# Substitutions in a nanobody against a phage head-tail connector protein

The target is a phage gp6-like head-tail connector protein from Lactobacillaceae: MAETQTDLQRLKNSLRVPDSITEDDAQLQNYLDAAKEYLSNTIDDQDRLSTERAKLVMFSIAELLYQNRGNQKVMKDFPYTLRVLINSLKY

The starting binder is a nanobody (VHH): EVQLVESGGGLVQPGGSLTLSCAASGFSLSIAISAWYRQAPGKKRELVAYILLLDGTDYMKSVKGRFTISRDNAKNSVYLQMNSLRAEDTAVYYCAALDMPTLVGYWGQGTLVTVSS

Here is the predicted structure of the unmutated complex.
């Protein structure tokens, strides 16, 4: 790529949040960090965390957290909330 | 058995349009991340577009504004609408999906798109 986009920039693009709207940036970064933590506990090979596929998983998890951001229960327990959201997708 | 089957490739003139389809069986695309990749002869496979679990989308820079990825959960299918096609879009296009419950990824076998006068 001629210019690297940050993971936050890519997530905002995916969510159709303009770059100029920054009020949720810290929150979105927290979602990315939570998604990365989940994947690091799920994936044996740490080099795979930087792969494009791992990034898309991170973005989808962050998307899930973003869509539920108004739910205080979700925001207070990221690891538990993430497990519940992922498990709800299995069935 | 899990399958992704692409269709809709073919020969098209520059400036033309083509719709690629990818039908999934054996799992649900509504709980998967889906993407289109392409590979031109002598080049690395590159990510063209993706659609996330809740319909977040993004595109590679050279196709943004010309290509649209979409998903139809009722048909368990994902699509790539390609407009204003250019010679550099010539490639084999691959449907890919990542099943979120299992974190297993699947690939289709590819469909050839040739953009030529």

The site is mostly helical, centered on the target's Leu56, Val57, Phe59, Ser60 and Glu63, with Ser14 and Leu89 also involved. All three of the nanobody's binding loops, CDR1, CDR2 and CDR3, reach it. Numbering is sequential along each chain and follows no antibody scheme.

None of these binders has been made or tested, so all structures and outcomes are predictions. Each trial modifies the best design so far, called the reference, and is compared with it.

## Hydrophobic contacts along the central helix

What does glutamine in place of the binder's Leu103 do? It ranks lower than the starting design. Leu103, in CDR3, rests against the target's Val57, and a polar amide is probably a poorer partner for that nonpolar side chain. The variant has no reliably modelled binding position, so its own contacts are unknown.

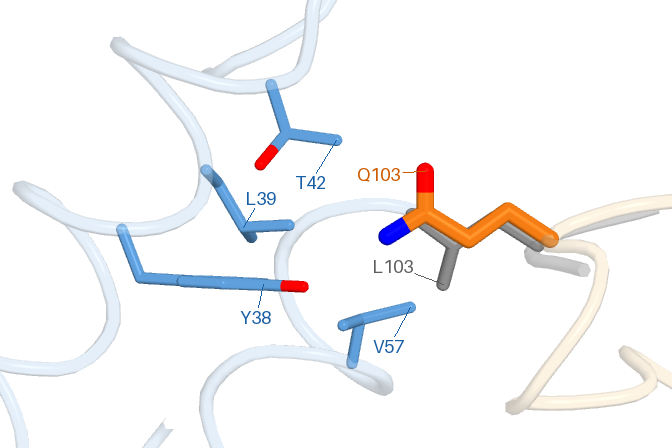
Glutamine (orange) in place of Leu103 (gray), overlaid on the reference pose, with target residues Tyr38, Leu39, Thr42 and Val57 in blue. Throughout, dashed lines are the polar contacts of just the one model drawn; the description keeps to bonds found in a majority of the models.

How does phenylalanine in place of Leu52, in CDR2, fare? It is predicted to diminish binding sharply. Leucine fits against the target's Phe59, Ser60 and Glu63, whereas the variant cannot be placed with confidence. The ring is also hydrophobic, so size or shape is the likely problem.

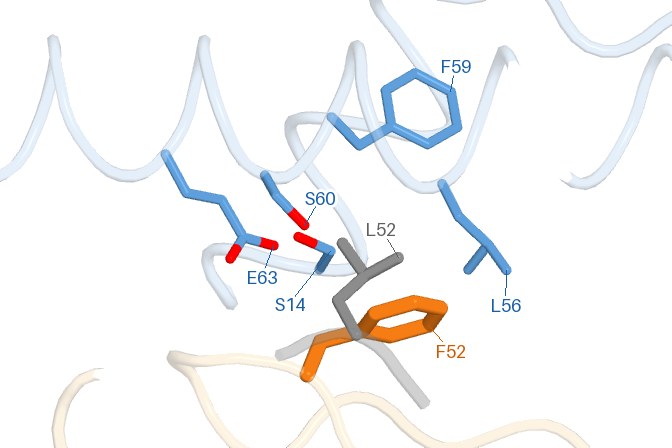
Phenylalanine in place of Leu52, near target residues Phe59, Ser60 and Glu63.

What about alanine in place of the same Leu52? This too ranks far lower, and its placement is uncertain. A lone methyl group presumably leaves much of leucine's space against the target helix unfilled.

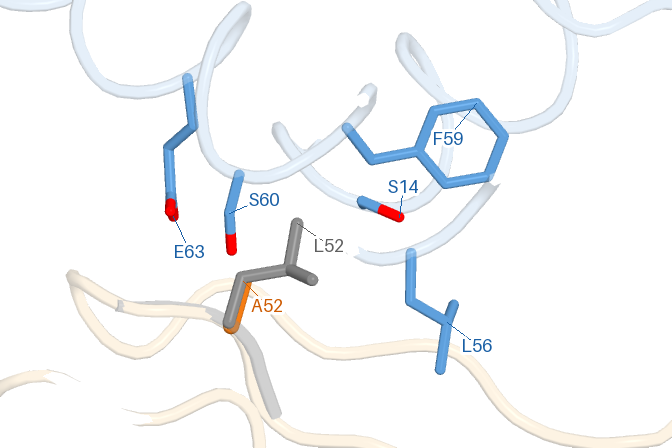
Alanine in place of Leu52, overlaid on the reference pose beside target residues Phe59, Ser60 and Glu63.

What follows from glutamate in place of Ile33, in CDR1? The substitution is computed to be strongly unfavorable. Isoleucine touches the target's Leu56, Val57 and Ser60. No dependable complex emerges for the variant, but burying a charge on this largely nonpolar patch would plausibly be costly.

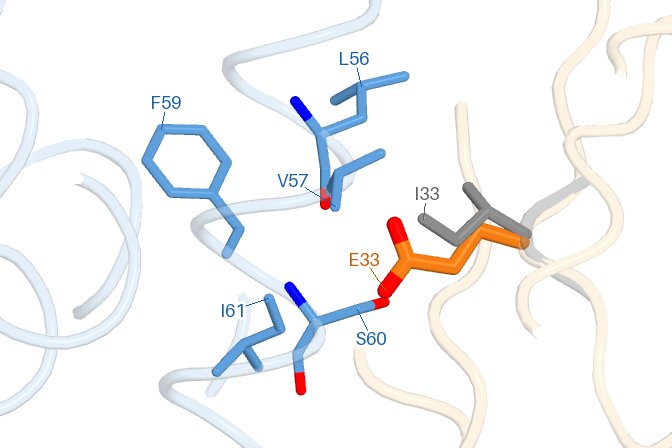
Glutamate in place of Ile33, overlaid on the reference pose beside target residues Leu56, Val57 and Ser60.

How does the binder respond to asparagine in place of Tyr50 together with glutamine in place of Leu103? It becomes a much poorer predicted binder, with no clear binding position. Tyr50, in CDR2, hydrogen-bonds to the target's Ser14 and lies against its Leu56, and asparagine is probably too short to do both. Since Gln103 alone costs less, the change at position 50 appears to add to the loss.

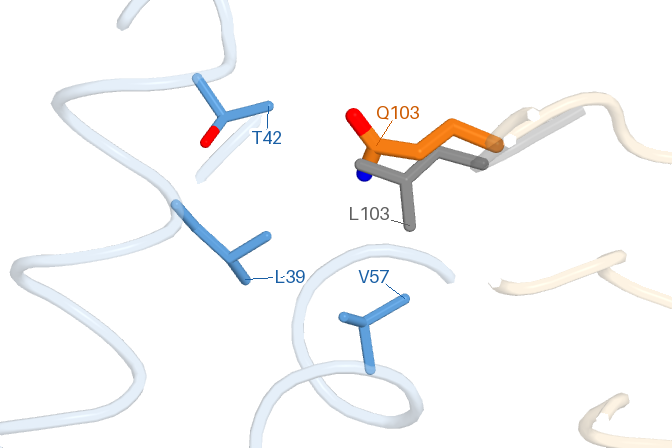
Glutamine in place of Leu103 in the double variant, overlaid on the reference pose near target residues Leu39, Thr42 and Val57.

## CDR2 beside the target's Glu63

What is the effect of threonine in place of the binder's Gly56? It is expected to reduce affinity greatly. Gly56 hydrogen-bonds through its backbone to the target's Glu63. Glycine takes little room and permits unusual backbone angles, so a side chain may crowd or reshape the loop, although the variant's model is too uncertain to show this.

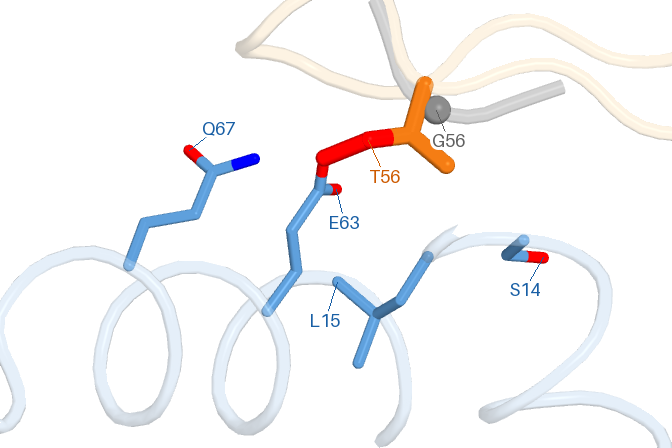
Threonine in place of Gly56, near target residues Ser14, Leu15, Glu63 and Gln67.

Where does tyrosine in place of the binder's Leu52 rank? It ranks far lower than the reference and lacks a trustworthy pose. As with phenylalanine, a large, flat ring seems ill suited to the space beside the target's Phe59, Ser60 and Glu63, even with a hydroxyl added.

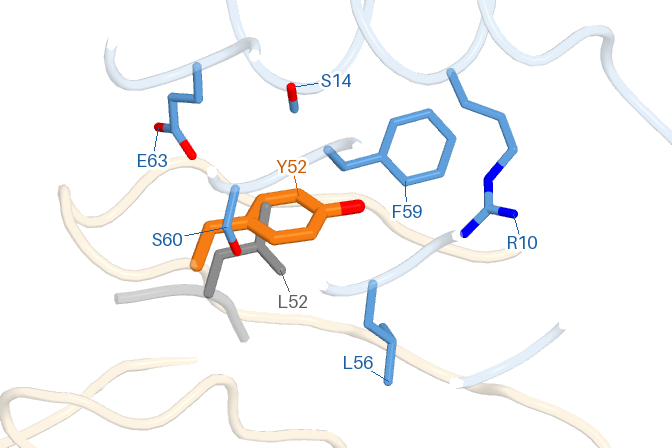
Tyrosine in place of Leu52, near target residues Ser14, Phe59, Ser60 and Glu63.

## The CDR3 surface

What happens with isoleucine in place of the binder's Leu98? The variant is a better predicted binder and becomes the reference. Leucine touches the target's Val57, while isoleucine keeps that contact and also reaches Arg53. Branching closer to the backbone apparently gives a better fit for the same hydrophobic bulk.

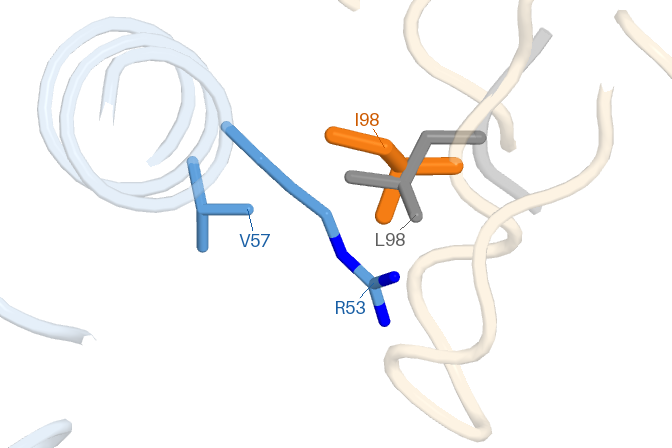
Isoleucine in place of Leu98, with target residues Arg53 and Val57.

How does glutamine in place of the binder's Pro101 compare? It is predicted to boost binding and is carried forward with Ile98. In the reference, proline lies against the target's Ile86; glutamine instead hydrogen-bonds to its Lys90. A flexible polar side chain may suit this edge of the site. CDR2 also adjusts: Asp55 gains a backbone hydrogen bond to the target's Glu63, while Leu53 and Asp58 give up packing against target Ser60 and contact with target Asn13, respectively.

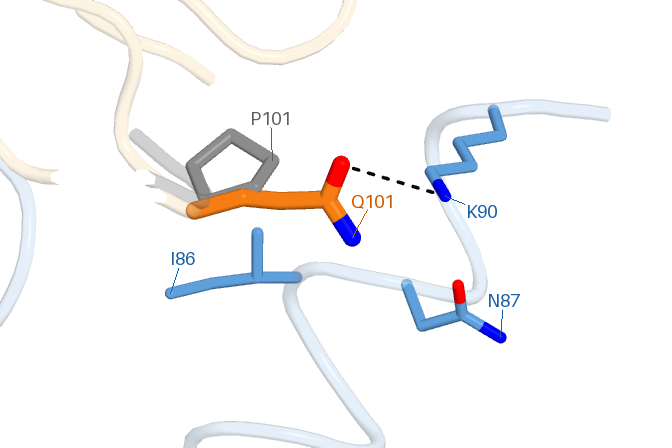
Glutamine in place of Pro101, with target residues Ile86, Asn87 and Lys90.

What does isoleucine in place of the neighboring Met100 do? It is computed to be highly unfavorable. Methionine spans the target's Val57 and Ile86, whereas isoleucine touches Val57 and Ile61. Despite some new contacts elsewhere, the binder's Ile98 leaves target Val57, and its Gln101 loses the hydrogen bond to target Lys90. Methionine's length and flexibility may help seat the whole loop.

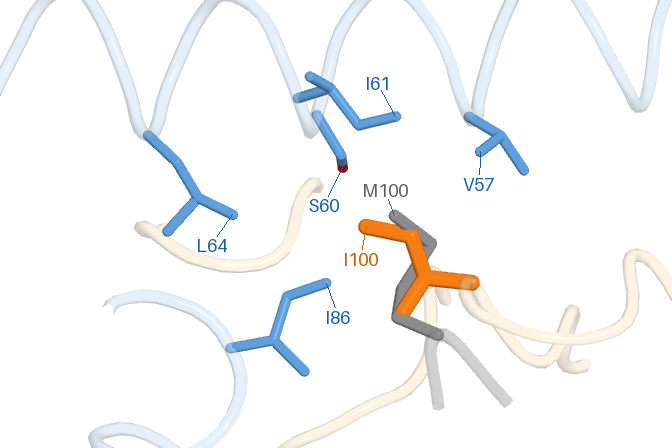
Isoleucine in place of Met100, with target residues Val57, Ile61 and Ile86.

## CDR1 and CDR2 across the helical face

How does the binder fare with glutamine in place of Leu52? It ranks far lower, and its position on the target is unresolved. Glutamine is close to leucine in size, which suggests that the contact with the target's Phe59, Ser60 and Glu63 also depends on nonpolar character.

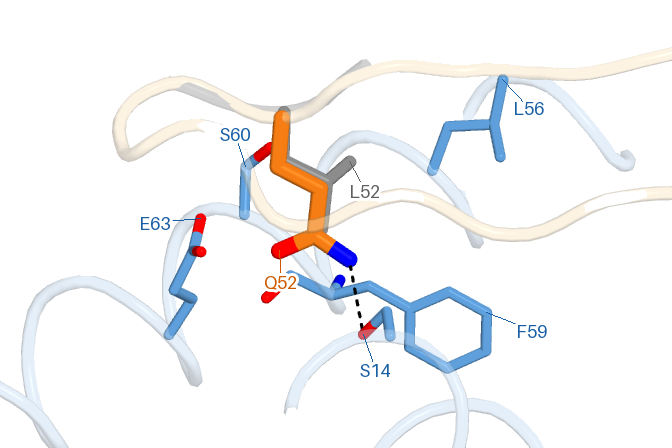
Glutamine in place of Leu52, near target residues Phe59, Ser60 and Glu63.

What comes of glutamate in place of the binder's Gly56? Predicted binding diminishes greatly. The new side chain touches the target's Ser14 and Glu63, but the backbone hydrogen bond to Glu63 disappears. So do the bonds from binder Tyr50 to Ser14 and from binder Leu53 to Glu63. Charge repulsion may contribute, though the threonine result points to a broader difficulty in fitting a side chain here.

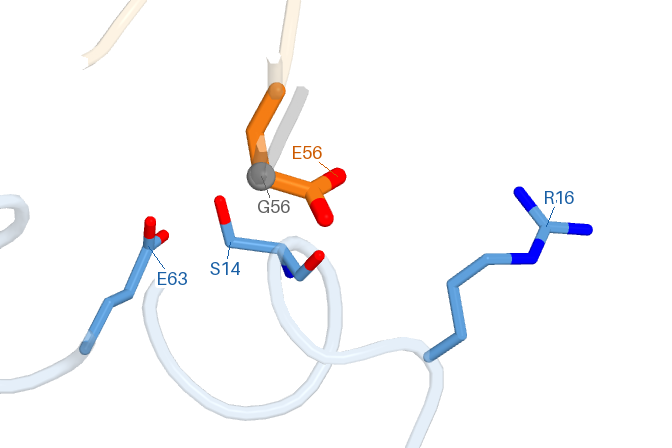
Glutamate in place of Gly56, with target residues Ser14, Arg16 and Glu63.

What if the binder has valine in place of Ser30 and tryptophan in place of Leu54? The pair is expected to reduce affinity substantially. Valine loses serine's hydrogen bond to the backbone of the target's Leu89. Tryptophan keeps leucine's contacts with target Glu63 but not those with Leu64, Gln67 and Leu89. Either substitution, or both, could be responsible.

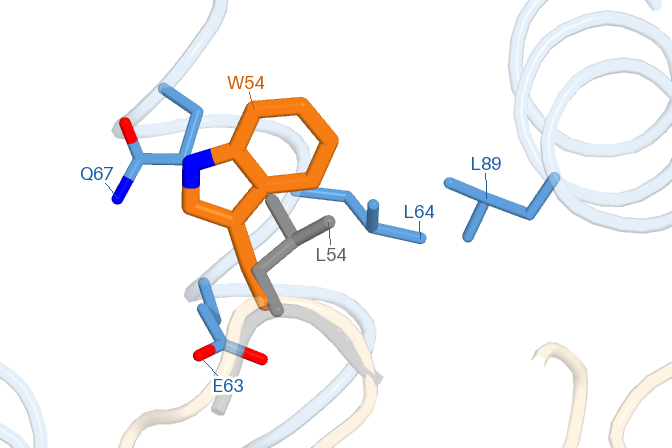
Tryptophan in place of Leu54, with target residues Glu63, Leu64, Gln67 and Leu89.

How do alanine in place of Ser28 and valine in place of Ile33, both in CDR1, perform together? They are expected to enhance affinity, and both join the reference. Position 28 makes no lasting target contact before or after. Valine retains the target's Leu56 but gives up Val57 and Ser60. Meanwhile the binder's Tyr50 reaches target Phe59, its Met100 reaches target Ile61, and its Gln101 hydrogen-bonds to target Asn87. The smaller valine may let its neighbors settle closer, but neither substitution is tried alone.

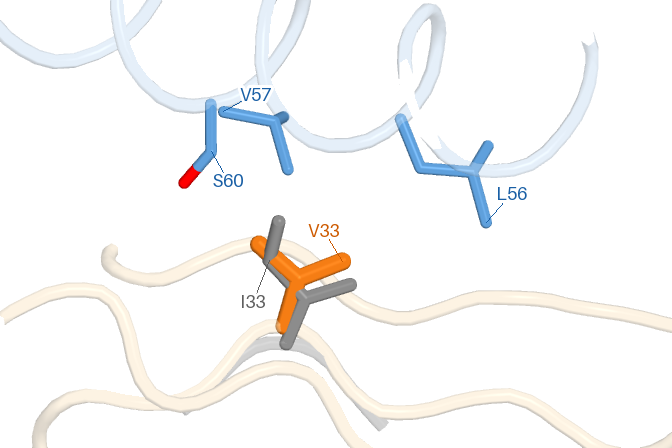
Valine in place of Ile33, with target residues Leu56, Val57 and Ser60.

What is the result of tyrosine in place of the binder's Leu54? The variant is a poorer predicted binder. Tyrosine preserves leucine's contacts with the target's Glu63, Leu64, Gln67 and Leu89 and adds a hydrogen bond to Asn68, so the contacts do not explain the decline.

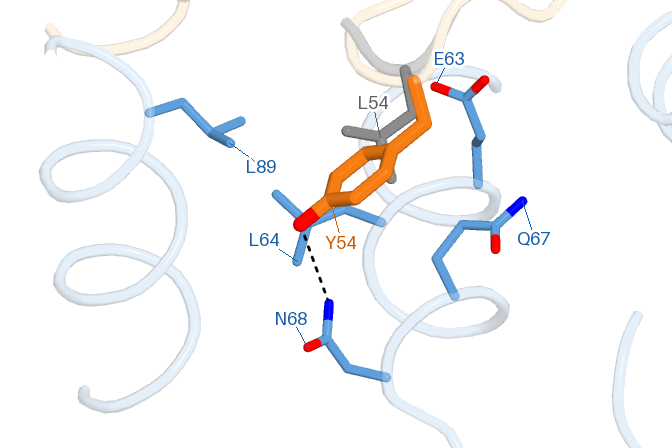
Tyrosine in place of Leu54, with target residues Glu63, Leu64, Gln67, Asn68 and Leu89.

## Side chains of CDR2 and CDR3

Where does a binder with leucine in place of Ile98 and alanine in place of Val104 stand? It ranks lower. Both residues at position 98 touch the target's Arg53 and Val57, and neither at 104 engages the target consistently. Some packing is gained elsewhere, but backbone hydrogen bonds are lost from binder Thr57 to target Arg16 and from binder Ala97 to target Arg53. This agrees with the earlier preference for isoleucine, though Ala104 may contribute.

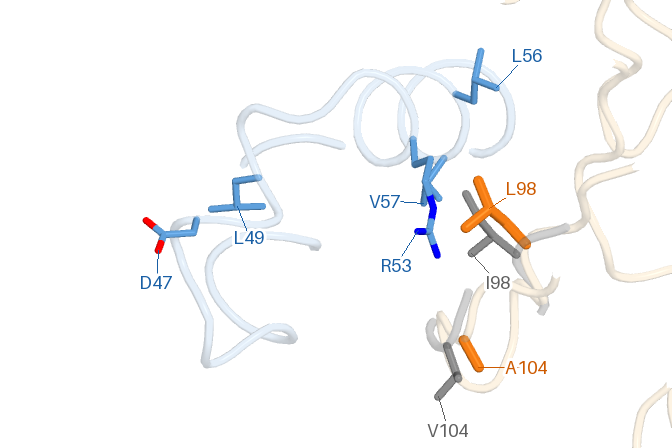
Leucine in place of Ile98 and alanine in place of Val104, near target residues Leu49, Arg53, Leu56 and Val57.

What does isoleucine in place of the binder's Leu52 change? It is computed to be very unfavorable. Both isomers touch the target's Phe59, Ser60 and Glu63, so the local contacts offer no explanation. Among shifts elsewhere, the binder's Thr57 loses its hydrogen bonds to target Arg16, hinting that branching near the backbone disturbs CDR2.

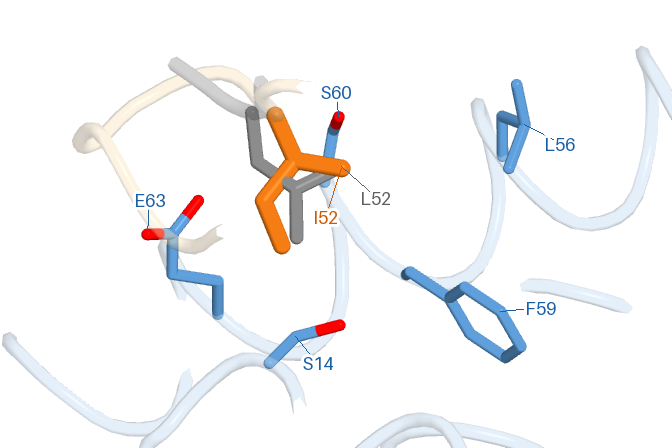
Isoleucine in place of Leu52, with target residues Phe59, Ser60 and Glu63.

How does alanine in place of Leu52 fare in the current reference? It again ranks lower, by a smaller margin than in the starting design. Alanine touches only the target's Ser60, losing Phe59 and Glu63, and the backbone pairing of binder Thr57 with target Ser14 breaks. This supports the idea that alanine underfills the space.

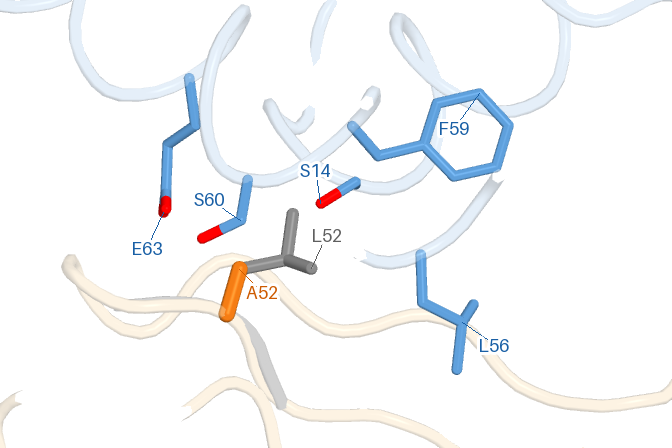
Alanine in place of Leu52, with target residues Ser14, Phe59, Ser60 and Glu63.

What do tyrosine in place of Gly56 and tyrosine in place of Gln101 do to the binder? Together they are predicted to diminish binding markedly. Tyr56 lies against the target's Asn13 and Ser14 but lacks glycine's backbone bond to Glu63. Tyr101 trades the hydrogen bond to target Asn87 for a backbone bond to Arg83 and packing against Arg83, Ile86 and Asn87. The binder's Tyr50 and Leu52 both leave target Phe59, and Tyr50 loses its bond to target Ser14. Earlier trials make position 56 a likely cause, but the effect of Tyr101 cannot be separated.

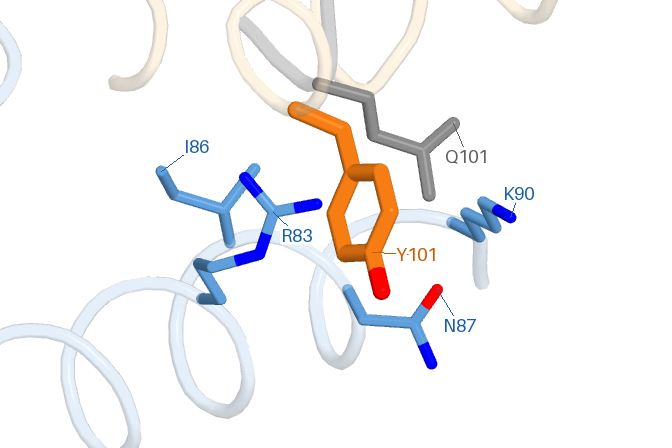
Tyrosine in place of Gln101, with target residues Arg83, Ile86, Asn87 and Lys90.

## The whole interface

The best design ranks far higher than the start. It carries alanine in place of Ser28, valine in place of Ile33, isoleucine in place of Leu98 and glutamine in place of Pro101.

Its sequence is: EVQLVESGGGLVQPGGSLTLSCAASGFALSIAVSAWYRQAPGKKRELVAYILLLDGTDYMKSVKGRFTISRDNAKNSVYLQMNSLRAEDTAVYYCAAIDMQTLVGYWGQGTLVTVSS

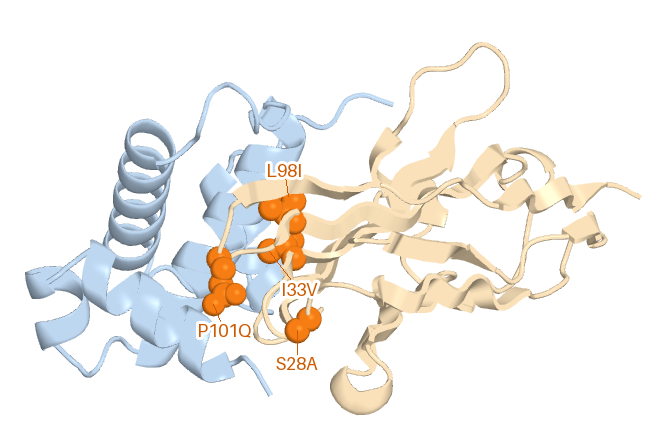
The final complex, with the target in pale blue, the binder in pale orange and side chains that differ from the start as orange spheres.

The predictions favor a CDR2 whose backbone, from Leu53 to Gly56, hydrogen-bonds to the target's Glu63. Within this loop they prefer leucine at 52 against the target's Phe59 and Ser60, leucine at 54, and glycine at 56. Tyr50, which links the target's Ser14 to its central helix, also appears worth keeping.

In CDR3 they favor branched, nonpolar isoleucine at 98 against the target's Arg53 and Val57, long methionine at 100 reaching from target Val57 to Ile86, and polar glutamine at 101 near target Asn87 and Lys90. Leucine is preferred to glutamine at 103. In CDR1, a small hydrophobic residue appears to suit position 33, with valine favored in combination with Ala28.

The predictions argue against a negative charge at binder position 33, a side chain at 56, isoleucine at 100, aromatic rings at 52 and probably 54, and smaller, polar or differently branched replacements for Leu52.